# Design review: a minibinder for a GyrI-like domain

The site on this GyrI-like domain-containing protein from Caldilineaceae posed a mixed chemical problem. Its strands presented aromatic rings among charged and polar groups, while a neighboring loop offered mostly small side chains and backbone. A binder had to cover the rings without stranding polar atoms away from water. All structures and changes in binding described here were computed, not measured.

Target sequence: MTTETVQIVMLEPMRVASAWAFGPNPEEMAWQKLVAWAEAHGLLSTGHRIFGFNNPNPSAGSPNYGYEYWLTVDAGVVPDGDIRVIDVPGGRYAVLEADVTGDYGAKIPAAWQRLDSWVATSTHRHGAHQWLEEHTLDGVPFAFYYPITE

Starting binder, 93 residues: ELTLEEKLDRFAELYGENWHKYPYLLDAVYFNPAFDSIERYAPDPDDLDEIDFEAFDYALEELEADVDPDDPEWVEMVRLFREMYDELREAAR

The binder's first helix lay across target strand residues including W20, F22, F53 and W70, and reached the loop. Its second helix met target P56, and its third met the loop at S59 and A60. Each candidate was made from the best design so far, called the parent.

## 1. E39D and V78A

Binder E39, in helix 3, rested against target S59 and hydrogen-bonded to it. V78, in helix 5, had no lasting target contact. Following E39D and V78A, predicted binding to the target was enhanced, and both were carried forward.

D39 kept the S59 contacts and added a hydrogen bond between its own backbone and that of target G61. The shorter side chain may have let the helix approach the loop. A78 remained off the interface, making D39 the likelier contributor, though neither was tested alone.

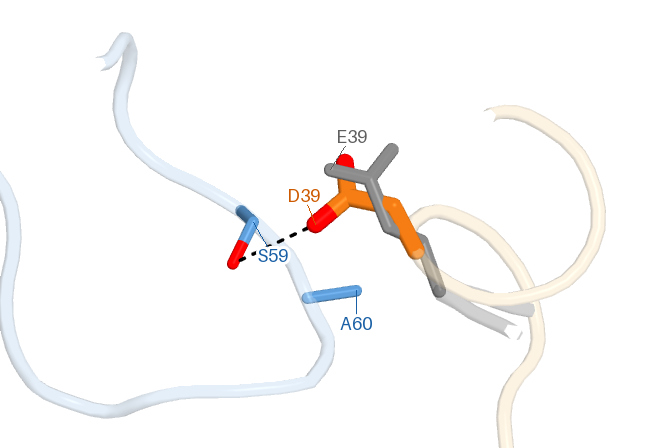
E39D beside target S59 and A60, with the old side chain gray, the new one orange and target residues blue. In every panel, a dashed line is a polar contact in that particular model; a bond that most other predictions lack is treated as absent in the text.

## 2. A12L and E17R

In helix 1, binder A12 touched target F22, and E17 lay against target W20. With A12L and E17R introduced, the computed affinity for the target rose, and this candidate became the parent.

L12 reached target P56 as well as F22. R17 stayed on W20 and gained a hydrogen bond from its backbone to target R84. Leucine plausibly filled nonpolar space that alanine had left open, but either substitution could have supplied the gain.

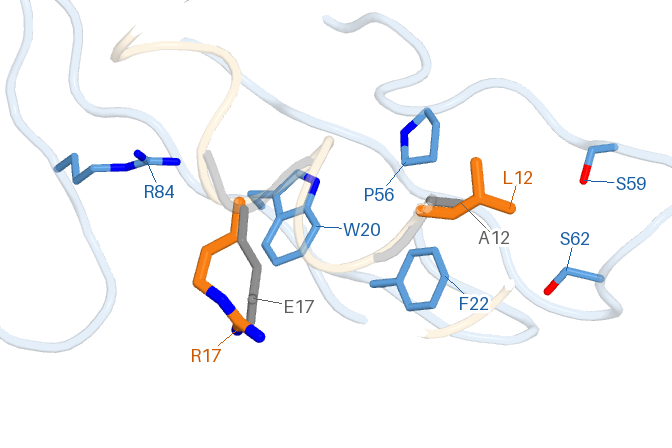
A12L and E17R with target W20, F22, P56 and R84.

## 3. E13L and R17N

Binder E13 leaned on target F22, while R17 contacted target W20 and R84. The prediction for E13L with R17N: a far worse binder. The parent was kept.

The candidate could not be placed reliably on the target. Both original side chains could lay methylene groups against a ring while leaving a charged tip in water, and losing that arrangement may have mattered.

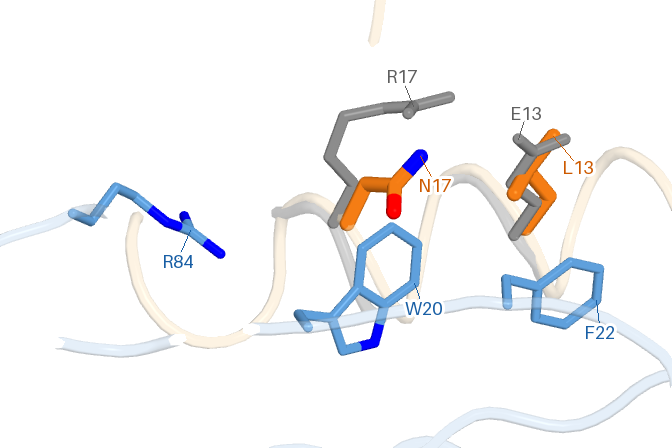
E13L and R17N overlaid on the parent's pose, with target W20, F22 and R84.

## 4. W19M and Y30L

Binder W19 sat against target F53, N55 and Q130. Y30, in helix 2, covered target P56 and hydrogen-bonded to the backbone of N57. The W19M and Y30L changes together hurt predicted binding badly and were discarded.

The binder adopted a different pose, with M19 on target W20 and D82, and L30 on W20 and N55. The shift suggested that one or both aromatic rings had set the binder's position in a way that smaller hydrophobic groups could not.

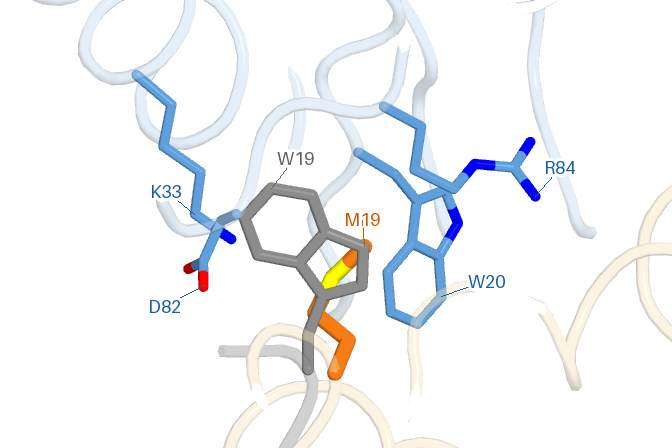
W19M with target W20, K33, D82 and R84, the parent overlaid on the candidate's pose.

## 5. E13R and D39Y

Binder E13 touched target F22, and D39 hydrogen-bonded to target S59 and the backbone of A60 and G61. For the E13R and D39Y variant, the expected strength of binding shrank sharply, so the parent stood.

No dependable pose emerged. Tyrosine may have been too bulky for the place where aspartate met the loop, although the charge reversal at binder position 13 could equally have been responsible.

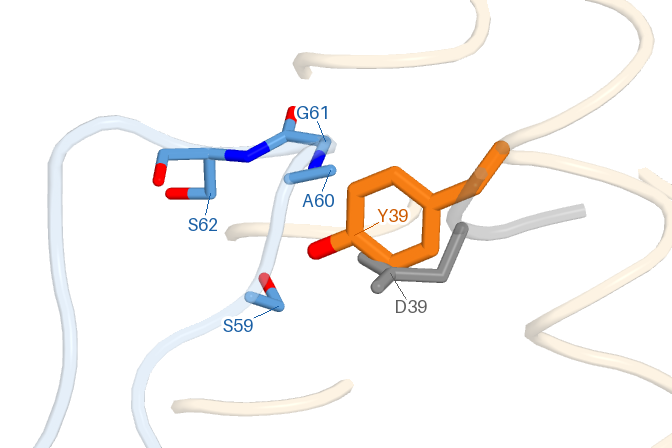
D39Y overlaid on the parent's pose, beside target S59, A60, G61 and S62.

## 6. L8M and E13R

Binder L8 rested on target G61, and E13 on target F22. By the model's reckoning, the L8M and E13R variant was a much weaker binder than the parent, and it was dropped.

Its placement was too uncertain to assign contacts. E13R had now fared poorly with different partners, which cast suspicion on it without clearing L8M.

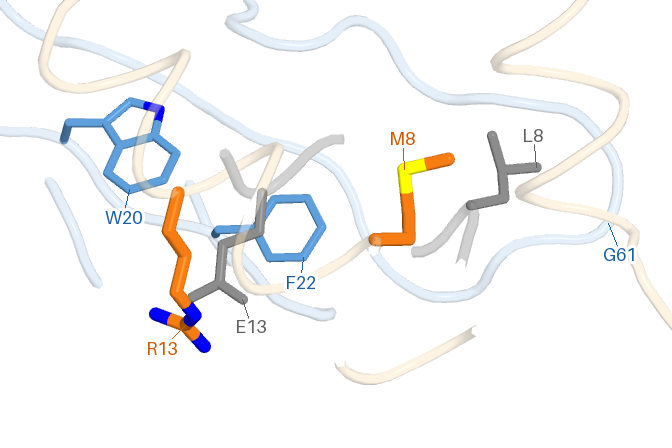
L8M and E13R with target W20, F22 and G61.

## 7. Y15W and Y30K

Binder Y15 and Y30 both lay against target P56, with Y30 also bonding to the N57 backbone. Following Y15W and Y30K, modelled binding was greatly reduced, and neither was retained.

W15 only grazed target N55 and P56, and K30 scarcely reached N54 and N57. Binder H20 also lost its hydrogen bond and packing with target E68. The tyrosines probably formed a fitted seat for the proline, whose ring pairs well with aromatic faces, and disturbing it may have loosened contacts farther away.

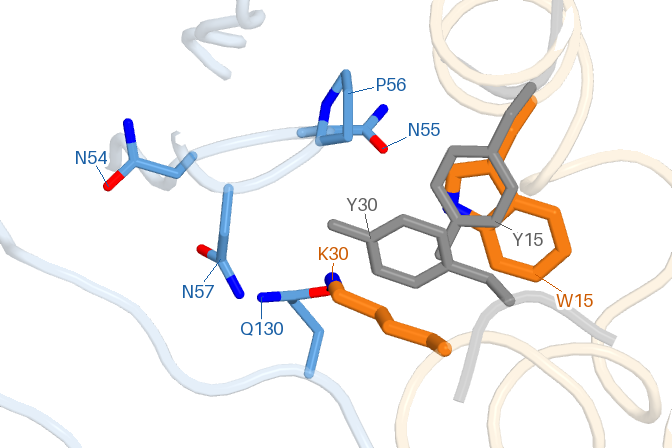
Y15W and Y30K with target N54, N55, P56 and N57.

## 8. D9M and E13M

Binder D9 hydrogen-bonded to target S62 and N64 and, like E13, touched target F22. With D9M and E13M introduced, predicted affinity fell steeply, leaving the parent in place.

No bound arrangement could be trusted. Methionine could not reproduce aspartate's hydrogen bonding, a plausible cause, but the loss of E13 confounded that reading.

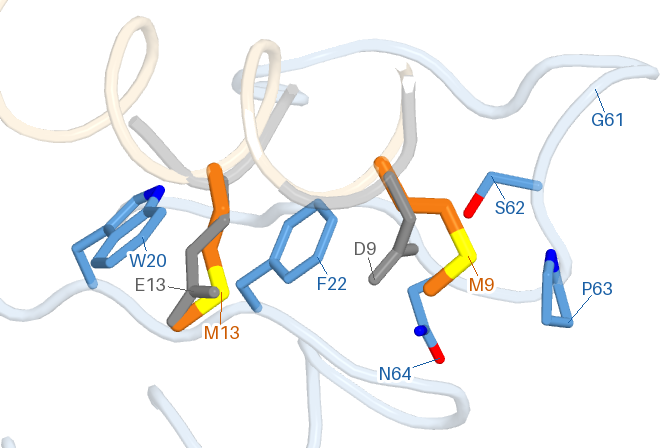
D9M and E13M overlaid on the parent's pose, with target F22, S62 and N64.

## 9. Y15W and D39L

Binder Y15 contacted target P56, while D39 bonded to the target loop from S59 to G61. Y15W with D39L: a much worse binder in the computation. Both were set aside.

W15 traded its P56 contact for a hydrogen bond to target N55. L39 still touched S59 and made a backbone hydrogen bond with A60, but the bonds to S59 and G61 were gone. The new bond apparently did not offset the lost proline packing, the lost loop bonds, or both.

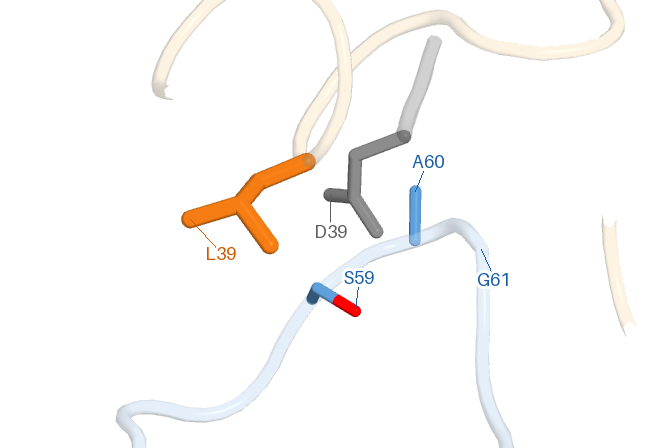
D39L beside target S59, A60 and G61.

## 10. D9S and L12I

Binder D9 touched target F22 and bonded to S62 and N64, while L12 spanned target F22 and P56. The D9S and L12I changes were predicted to hurt binding severely and went no further.

The candidate had no well-defined pose. Serine may have been too short to bridge the loop residues, and isoleucine, branched close to the backbone, may have suited the helix less well.

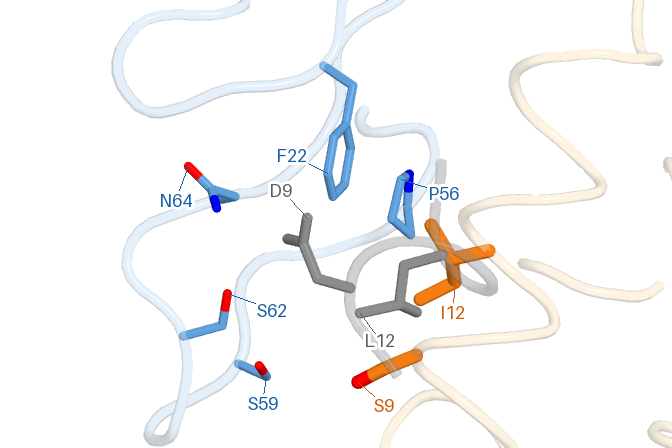
D9S and L12I with target F22, P56, S62 and N64.

## 11. L8N and G16S

Binder L8 lay on target G61, and the backbone of G16 hydrogen-bonded to target N55. For the L8N and G16S variant, computed binding strength shrank greatly, and the parent remained.

Without a reliable pose, the cause stayed open. Even serine might have crowded the close approach that glycine allowed, while asparagine put a polar group at a nonpolar contact.

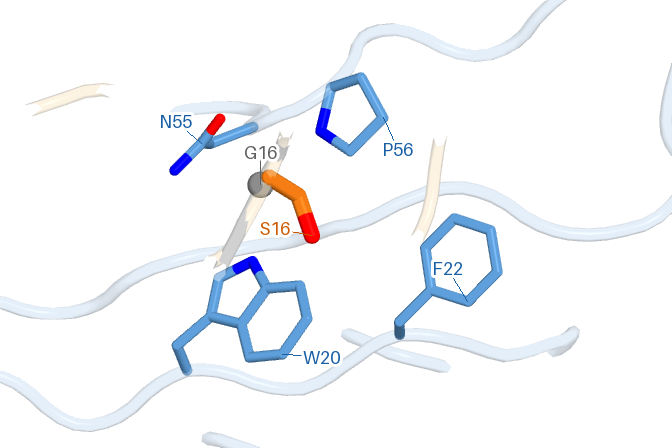
G16S overlaid on the parent's pose, with target W20, F22, N55 and P56.

## 12. L12M and Y15M

Binder L12 touched target F22 and P56, sharing the proline with Y15. As modelled, the L12M and Y15M variant was a weaker binder than the parent and was not adopted.

M12 kept leucine's contacts and extended to target S59 and S62. M15, however, left P56 and merely brushed N55, and binder W19 came away from target F53. The extra reach at position 12 seemed insufficient to repay the lost aromatic packing.

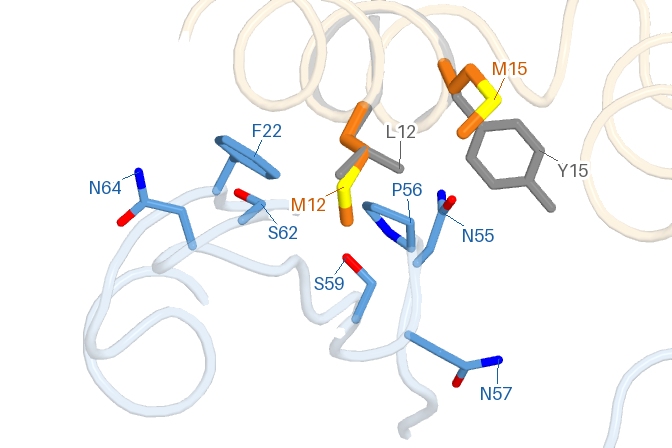
L12M and Y15M with target F22, N55, P56, S59 and S62.

## 13. E13V and Y30W

Binder E13 lay against target F22, and Y30 engaged target P56 and the N57 backbone. Following E13V and Y30W, expected binding was far weaker, so the parent was unchanged.

No credible placement was found. Valine's low helix propensity or tryptophan's bulk and lack of a hydroxyl could each have contributed.

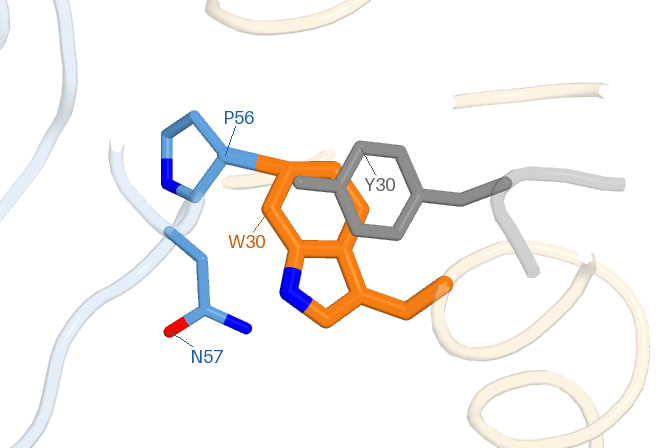
Y30W beside target P56 and N57.

## 14. L8F and P43A

Binder L8 touched target G61. P43, in helix 3, had met target A60 in the starting design but made no consistent contact in the parent. With L8F and P43A introduced, modelled affinity rose, and this candidate became the parent.

F8 covered target G61 and S62, A43 met target A60, and binder A42 settled against G61, although binder W19 lost contact with target N55. A flat ring probably suited the exposed loop backbone, and removing proline may have let helix 3 sit closer. The two effects were not separated.

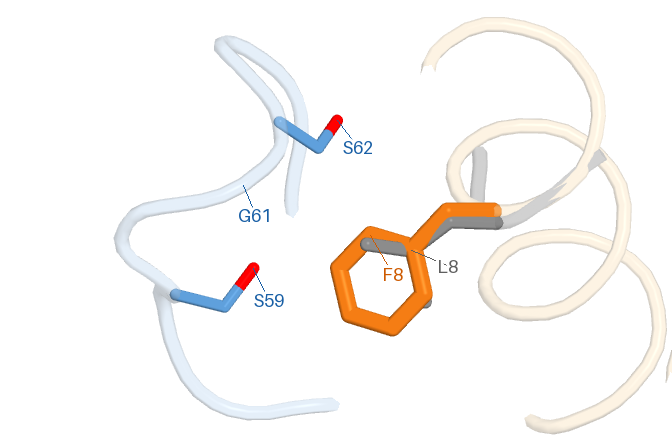
L8F beside target S59, G61 and S62.

## 15. H20Q and L48A

Binder H20 hydrogen-bonded to target E68 and nestled among E68, W70 and I86. L48, in a binder loop, had no persistent target contact. The H20Q and L48A changes hurt predicted binding and were not kept.

Q20 retained only I86. Binder Y30, A42 and A43 lost their packing against target P56, G61 and A60, respectively, while binder E5, W19 and D39 gained contacts with target P63, N55 and S59. Glutamine probably could not match histidine's combination of ring and hydrogen bond, though L48A might have affected the binder's fold.

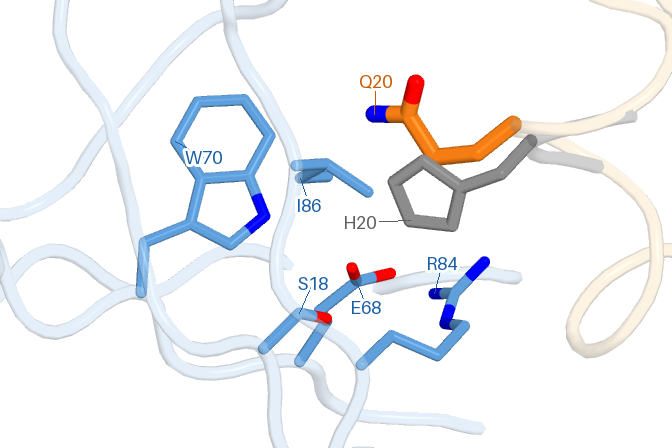
H20Q with target E68, W70 and I86.

## The resulting design

Candidate 14 was the best overall, carrying L8F, A12L, E17R, E39D, P43A and V78A. It was predicted to bind far better than the starting design, with a confidently modelled interface.

Final sequence: ELTLEEKFDRFLELYGRNWHKYPYLLDAVYFNPAFDSIDRYAADPDDLDEIDFEAFDYALEELEADVDPDDPEWVEMARLFREMYDELREAAR

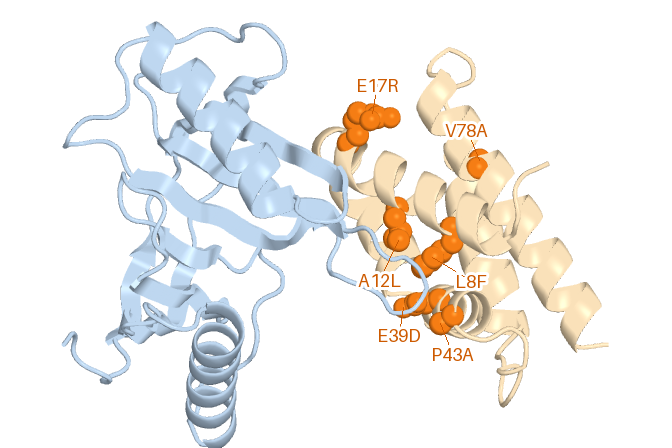
The final complex, with the target pale blue, the binder pale orange and side chains that differ from the start as orange spheres.

## What this target wants

Because substitutions came in pairs, preferences at single positions remained inferences. Against the target loop, the predictions favored short acidic side chains: binder D9 bonding to S62 and N64, and binder D39 to the backbone of A60 and G61. They also favored a flat ring at binder position 8 together with a small residue at 43.

Along the strands, they favored binder L12, Y15 and Y30 around target P56, with the leucine also reaching F22. The preferred design placed long charged side chains, E13 and R17, against target F22 and W20. It kept G16 beside target N55, W19 on target F53, and H20 among target E68, W70 and I86.

The predictions disfavored every candidate that replaced binder E13 or D9, put a bulky hydrophobic group at 39, or exchanged Y15 or Y30, even for tryptophan. Single candidates also cautioned against replacing G16, R17, W19 or H20. Overall, they favored added nonpolar contact where it left the acidic residues at the interface and the fitted aromatic rings in place.